# Tuning a minibinder against an MROH2B-like HEAT-repeat protein

The target is an MROH2B-like N-terminal HEAT-repeats domain-containing protein from Strongyloidea.

Target sequence: MKSIGAHQPNTLLTACHQYLLQNPKLSPPCKAFVLNAIDSVVSDTKIVNELDEQLVLLIINLATQEMTMTTKEADADWAESAKTVLVTLAKSRRFVSHVMDAVLQKFPPGLTTSPHRYIVLTMATVAEHNPLGLVPFLTDILSRTVPLLSHVRNDHLRSAWTRAICSFCECIRECETERPKEAEENDVEAGVVSKYEWGPSAERRDSEDVLKTSSDVRRDSEDVGNRAW

Starting binder sequence: RRRRRIRKEKKDKDKKKRERRRERWDKIDDIKKKLLKALEKFIEFLREFAKDGDDGDEVGEMIEMLEELKEEVDKKLKKFRRKRKKMRR

The predicted pose of the binder on its target:
Amino acid sequence: MKSIGAHQPNTLLTACHQYLLQNPKLSPPCKAFVLNAIDSVVSDTKIVNELDEQLVLLIINLATQEMTMTTKEADADWAESAKTVLVTLAKSRRFVSHVMDAVLQKFPPGLTTSPHRYIVLTMATVAEHNPLGLVPFLTDILSRTVPLLSHVRNDHLRSAWTRAICSFCECIRECETERPKEAEENDVEAGVVSKYEWGPSAERRDSEDVLKTSSDVRRDSEDVGNRAW
Amino acid sequence: RRRRRIRKEKKDKDKKKRERRRERWDKIDDIKKKLLKALEKFIEFLREFAKDGDDGDEVGEMIEMLEELKEEVDKKLKKFRRKRKKMRR
Repeated sequence: MKSIGAHQPNTLLTACHQYLLQNPKLSPPCKAFVLNAIDSVVSDTKIVNELDEQLVLLIINLATQEMTMTTKEADADWAESAKTVLVTLAKSRRFVSHVMDAVLQKFPPGLTTSPHRYIVLTMATVAEHNPLGLVPFLTDILSRTVPLLSHVRNDHLRSAWTRAICSFCECIRECETERPKEAEENDVEAGVVSKYEWGPSAERRDSEDVLKTSSDVRRDSEDVGNRAW
Repeated sequence: RRRRRIRKEKKDKDKKKRERRRERWDKIDDIKKKLLKALEKFIEFLREFAKDGDDGDEVGEMIEMLEELKEEVDKKLKKFRRKRKKMRR
């Protein structure tokens, strides 16, 4: 898959995108397979830097939509494959803002309803893999988050939010050990994290062990409108 | 020589860098305040939930972890504000 993507990546991604759009009734394993093929292409940083921006925006919107359509435990590989595409693209300075914009659009209207579990997991995972890229979005994320945290009753959703909050704390910890002057010198290319460049701390925190609080127990009866499962 | 022009350009760059640094510090302070608020609300909720649920041990571990993070964020917020005052001379 990667070898084929390296030859004609825009053509392969266009085909994958069209295939998913034209075949909404594909089984979850088939959807996961196509999303994994997309991820294998966008995992190559040389390819990502050369991709057509409008195509990548379509892929981001597609993966976000596919992820939020998942409703049950049998959909886990499908949801995870979609999340992986988004996280891979969010590692890029070129696309982290586009990924975060798409993710934030999936917060439900109203102050007390959580987005889909995988929207939360995506934010947590982006914070873990690109903390400096996430920092500009933390104000918006936290403003939306504070009102809803008293209403998170689903076990999986509670675990997801615990992981996300820990990851946001780590983002701030890494910002405090940074070299802020580097962000101003690199603003021209990225355009996304123009005011912040935070050197990563070498410190690893116990909060990374938060994975122990992740629950395998699922609530398949959760309403999709709640985005919790 | 062109040293005077170069020195003026450097001063202008340095002034803009200081302004951007102050803006970043203000944003960090705001984020820490919001994060502290999120931690407080979530911990309060989890404590009430732990009184009602069967999974009190797992929730208890979440609470302990979040309390430690809350203390760390609060300490860093106080320390950060003192550094910002020193930079305003």

All structures and binding outcomes here are computational predictions, and none has been measured.

## Mutant 1: I28L

I28L leaves predicted binding about the same, so the starting design remains the current lead. The binder's Ile28, in helix 1, rests against target Trp198, whereas leucine meets target Cys175. Trading one hydrophobic contact for another seems to bring no net benefit.

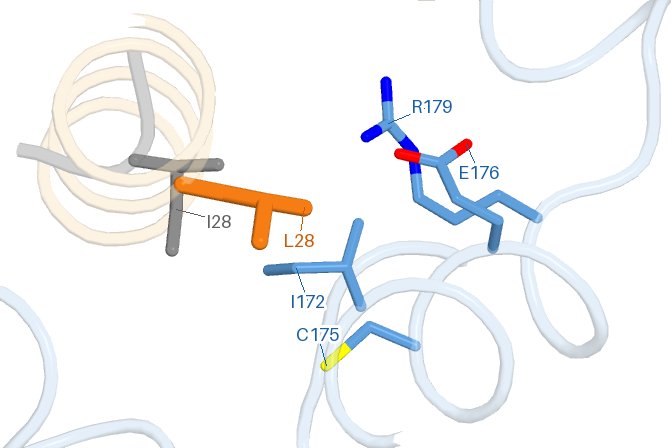
I28L near target Ile172, Cys175, Glu176 and Arg179, with the old side chain gray, the new one orange and target residues blue. Dashes in these pictures mark polar contacts in a single prediction; some don't hold up in repeat predictions, and the text doesn't count them.

## Mutant 2: K17Y and K32E

K17Y with K32E sends computed binding sharply down, leaving no reliable pose. In helix 1, binder Lys17 only grazes target Glu185, but Lys32 lies against target Ile172 and forms a salt bridge with Glu176. Reversing its charge would put two acids together, a plausible cause that this pair cannot isolate.

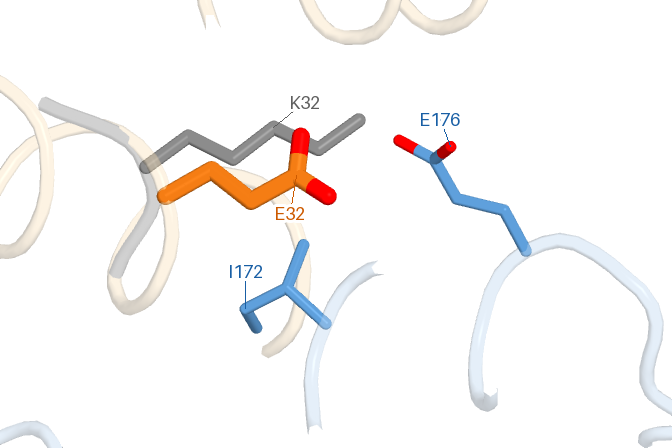
K32E overlaid on the earlier pose, beside target Ile172 and Glu176.

## Mutant 3: R20Y and R24K

R20Y with R24K is a far poorer predicted binder and cannot be placed with confidence. Binder Arg20 has no steady partner, while Arg24, a turn along helix 1, touches target Pro180 and Trp198. Lysine keeps the charge but lacks arginine's flat guanidinium group, which may matter for packing. The new tyrosine could also contribute.

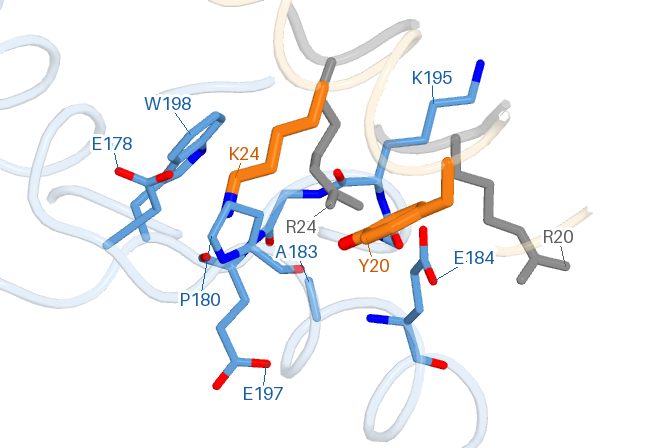
R20Y and R24K on the earlier pose, near target Pro180, Tyr196 and Trp198.

## Mutant 4: K37E and L46I

K37E with L46I is predicted to impair binding severely, and no dependable pose emerges. In the current lead's helix 1, Lys37 leans on target Val146 and Leu46 just reaches target Arg158. These modest contacts do not explain so large a loss.

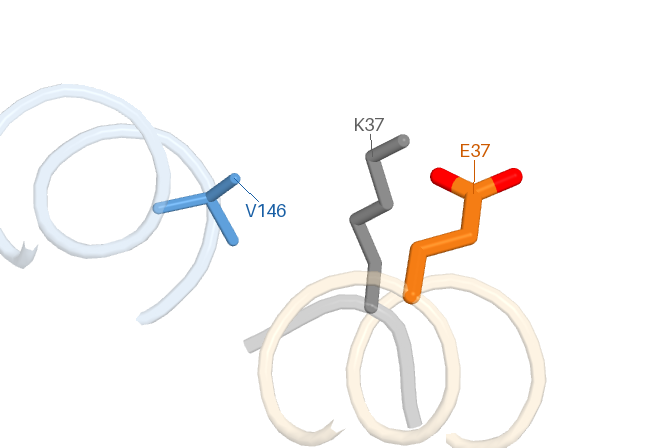
K37E on the earlier pose, beside target Val146.

## Mutant 5: R20N and F45D

R20N with F45D comes out behind in the prediction. Binder position 20 still has no steady contact. Phe45, on binder helix 1, covers the target loop residues Ser150, Val152 and Arg153, whereas aspartate keeps only Ser150, hydrogen-bonding to its backbone. The pose shifts and packing against target Trp198 is lost, suggesting that the hydrogen bond cannot replace a broad aromatic surface.

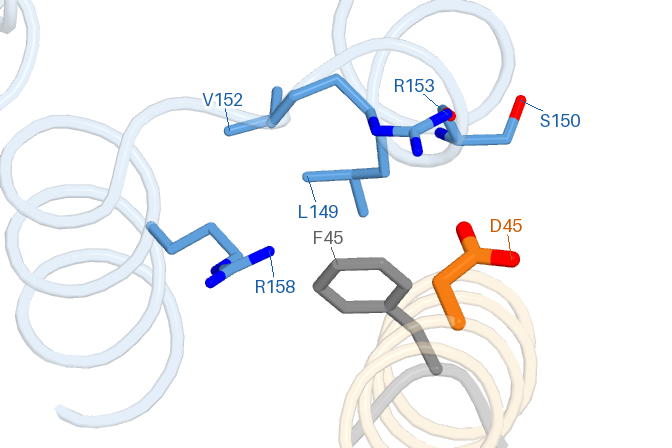
F45D beside target Ser150, Val152 and Arg153.

## Mutant 6: L35F

With L35F, computed binding falls steeply and the pose becomes uncertain. Leu35, on binder helix 1, nestles among target Leu142, Phe168 and Cys169. Phenylalanine is also hydrophobic, so the likely problem is shape: its larger, rigid ring may not fit this arrangement of helices.

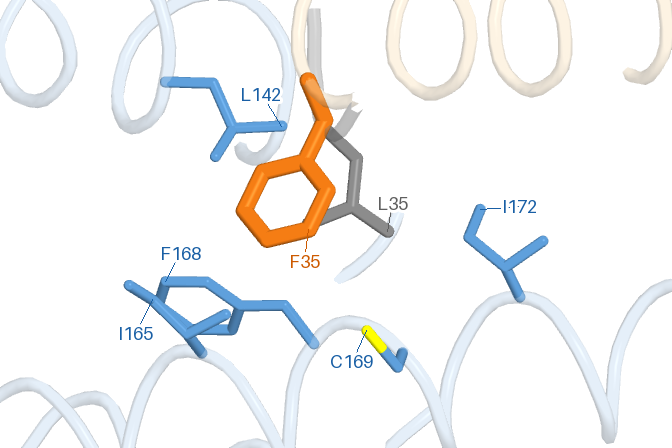
L35F on the earlier pose, among target Leu142, Phe168 and Cys169.

## Mutant 7: L39T and F42L

L39T with F42L is a much poorer predicted binder, with no convincing placement. On binder helix 1, Leu39 touches target Ile165, and Phe42 sits among target Leu149, Trp161, Thr162 and Ile165. Both mutations remove nonpolar bulk, probably leaving this largely hydrophobic patch underfilled.

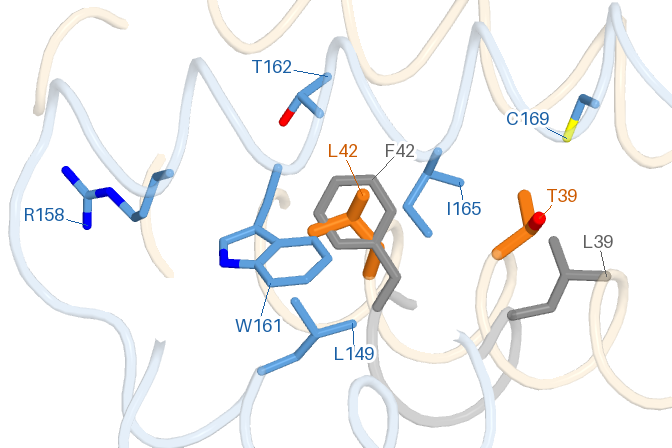
L39T and F42L near target Leu149, Trp161, Thr162 and Ile165.

## Mutant 8: K76R and K79R

K76R with K79R is predicted to improve binding, and this mutant becomes the current lead. On binder helix 2, Arg76 keeps lysine's salt bridge to target Glu176 and adds packing against target Arg173, despite their like charges. Binder loop position 79 has no steady contact before or after.

The added packing may outweigh two losses: binder Glu72's salt bridge to target Arg173, and binder Met62's packing against target Thr162. Neither mutation is tested alone, however.

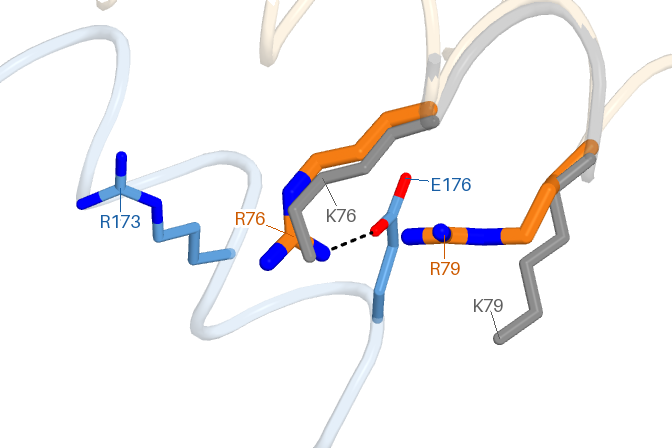
K76R and K79R with target Arg173 and Glu176.

## Mutant 9: F42M

F42M lowers computed binding relative to the new lead. Methionine retains target Leu149 but loses the ring's contacts with Trp161, Thr162 and Ile165, and the pose shifts. A new salt bridge from binder Arg24 to target Glu197 apparently cannot compensate. This single mutation supports a need for the ring's breadth.

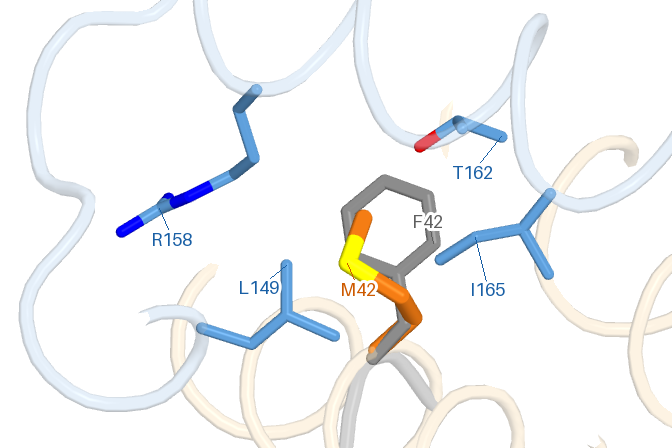
F42M with the old binder overlaid on the new pose, near target Leu149, Thr162 and Ile165.

## Mutant 10: L46P

L46P comes out far behind in the prediction, without a trustworthy pose. Binder Leu46 only brushes target Arg158, so little direct contact is at stake. Proline lacks the backbone hydrogen-bond donor a helix needs, and probably distorts helix 1 beside the binder's Phe42 and Phe45.

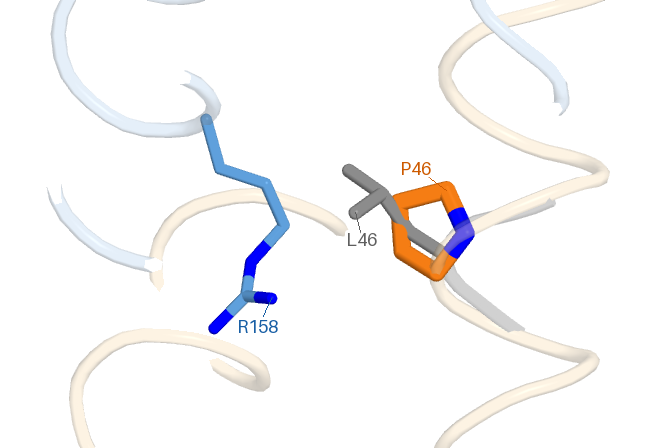
L46P on the earlier pose, beside target Arg158.

## Mutant 11: M62F

M62F is predicted to impair binding greatly, leaving the placement unresolved. Met62, on binder helix 2, makes only glancing contact with target Ser159 and Thr162. A rigid ring might crowd a space that flexible methionine tolerates, but the contacts do not establish this.

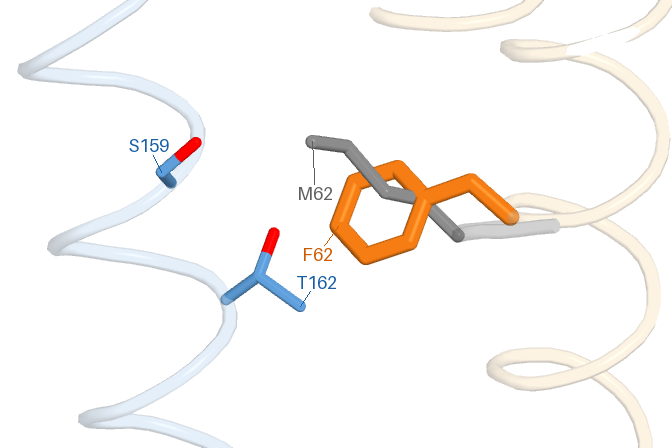
M62F on the earlier pose, near target Ser159 and Thr162.

## Mutant 12: L35F and L69F

L35F with L69F is a poorer predicted binder. Binder Phe35 keeps leucine's partners and adds target Ile172. On helix 2, Phe69 keeps target Cys169 but exchanges Cys166 for Ile172 and Arg173. The pose shifts, separating binder Ile31, Lys34 and Leu39 from target Ile172, Leu142 and Ile165, respectively. The rings seem to gain contacts at their neighbours' expense.

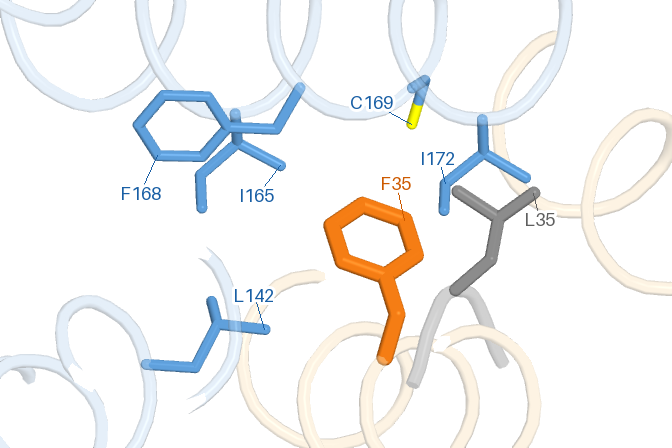
L35F in the new pose with the old binder overlaid, among target Leu142, Phe168, Cys169 and Ile172.

## Mutant 13: L39V and K41M

With L39V and K41M, both in helix 1, computed binding goes down. Binder Leu39 and Lys41 rest against target Ile165 and Val146, respectively, while their replacements scarcely reach them. Looser packing is a reasonable explanation, even though binder Leu69 now meets target Ile165.

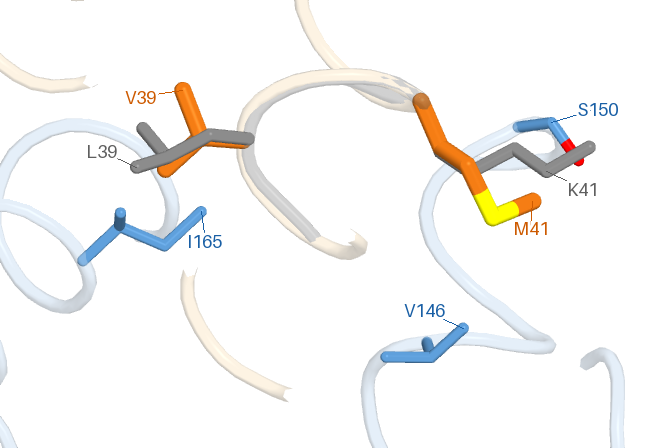
L39V and K41M with the old binder overlaid, near target Val146, Ser150 and Ile165.

## Mutant 14: E72T and R76Y

E72T with R76Y comes out about level in the prediction and is not kept. Binder Thr72 loses glutamate's faint contact with target Arg173. Binder Tyr76 gives up the salt bridge but lies across target Ile172, Arg173 and Glu176, suggesting that aromatic packing can stand in for charge pairing here.

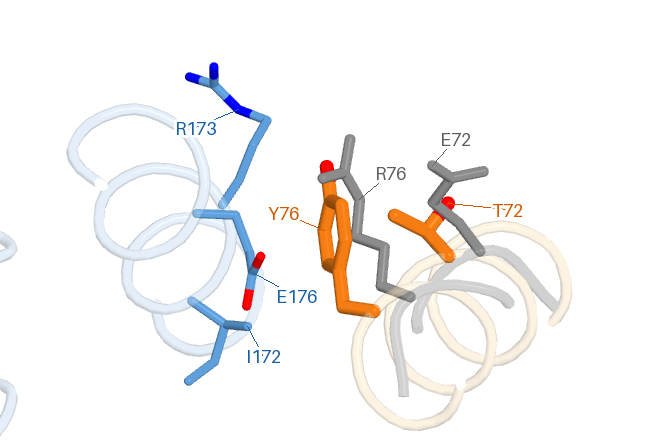
E72T and R76Y with the old binder overlaid, beside target Ile172, Arg173 and Glu176.

## Mutant 15: K32E and R76M

K32E with R76M makes computed binding plunge, and no credible pose remains. Binder Lys32 and Arg76 both form salt bridges with target Glu176. The mutations remove both positive partners and introduce an acid nearby. Both mutants containing K32E fare very badly, which points to repulsion without isolating it.

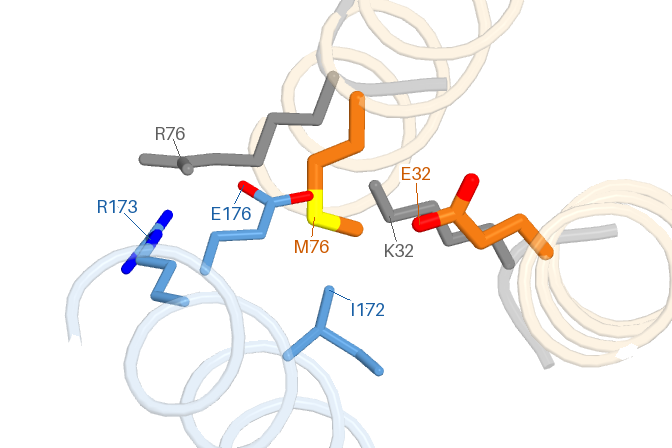
K32E and R76M on the earlier pose, near target Ile172, Arg173 and Glu176.

## Mutant 16: R24F

R24F is a better predicted binder and becomes the current lead. In the preceding lead, Arg24 of helix 1 rests against target Tyr196. Phenylalanine instead meets target Cys175 and Trp198, whose sulfur and indole ring plausibly suit a neutral aromatic side chain.

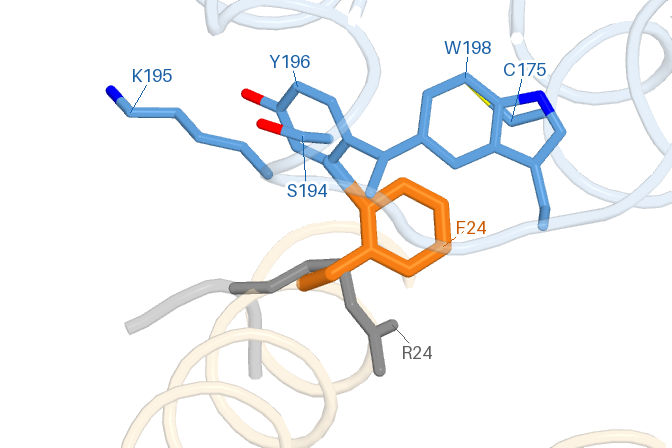
R24F near target Cys175, Tyr196 and Trp198.

## Mutant 17: D26R and K34L

D26R with K34L comes out ahead in the prediction, and both helix 1 mutations join the current lead. Binder Leu34 touches target Thr139 and Leu142 as lysine does, but without bringing a charge to the patch. Binder position 26 has no steady contact in either form, although neighbouring Trp25 now meets target Arg179. Either mutation could account for the gain.

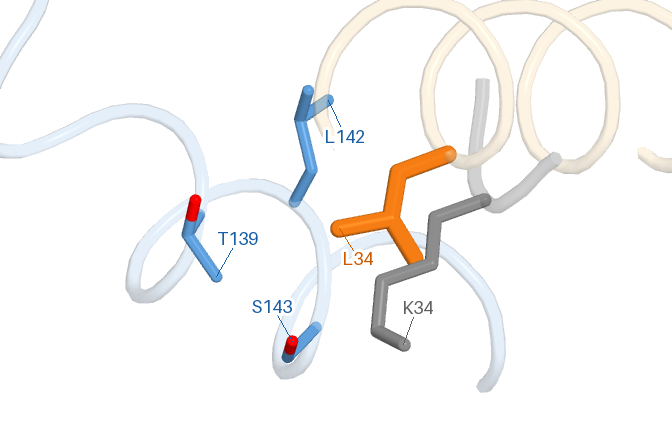
K34L beside target Thr139, Leu142 and Ser143.

## Mutant 18: R2L and R81K

R2L with R81K leaves computed binding essentially unchanged and is not carried forward. Neither binder position 2, early in helix 1, nor loop position 81 steadily touches the target before or after. Binder Phe80 gains contact with target Glu176, without evident benefit.

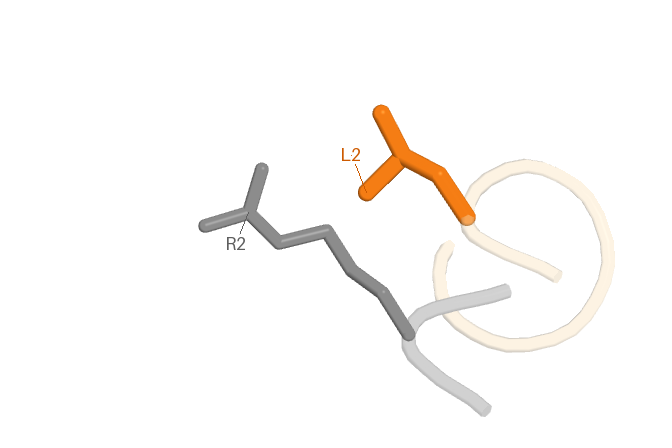
R2L, with no target residue close enough to draw.

## The final design

The best design overall is mutant 17, carrying R24F, D26R, K34L, K76R and K79R. It is a far better predicted binder than the start, with a confidently modelled interface.

Final binder sequence: RRRRRIRKEKKDKDKKKRERRREFWRKIDDIKKLLLKALEKFIEFLREFAKDGDDGDEVGEMIEMLEELKEEVDKRLKRFRRKRKKMRR

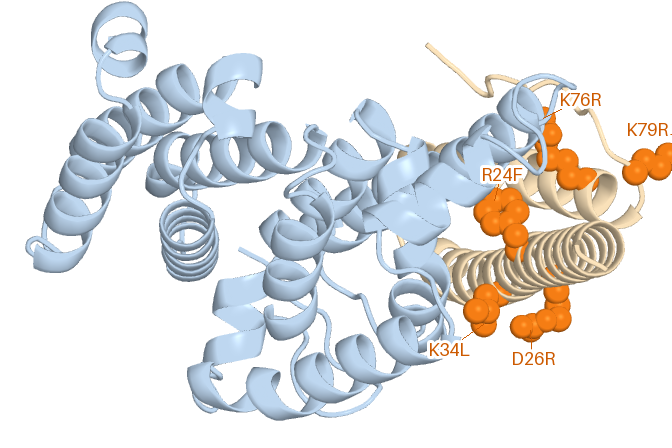
The final complex, with the target pale blue, the binder pale orange and the mutated side chains as orange spheres.

## What this target wants from a binder

The predictions favor a closely fitted hydrophobic face on binder helix 1. Leu35 suits target Leu142, Phe168 and Cys169, while binder Leu39 and Phe42 cover the patch around target Ile165. Aromatic rings serve at either end, with binder Phe24 against target Cys175 and Trp198, and binder Phe45 over target Ser150 and Val152. Leucine also appears suitable at binder position 34, though the evidence at 34, 39 and 45 comes from paired mutations.

Near target Glu176, the predictions favor keeping lysine at binder position 32 and a large side chain at 76, where arginine supplies a salt bridge and tyrosine appears tolerated. They disfavor phenylalanine at binder positions 35 and 62, loss of the ring at 42, and proline at 46. On the less direct evidence of pairs, they also disfavor smaller residues at 39 and acids at 32, 37 and 45.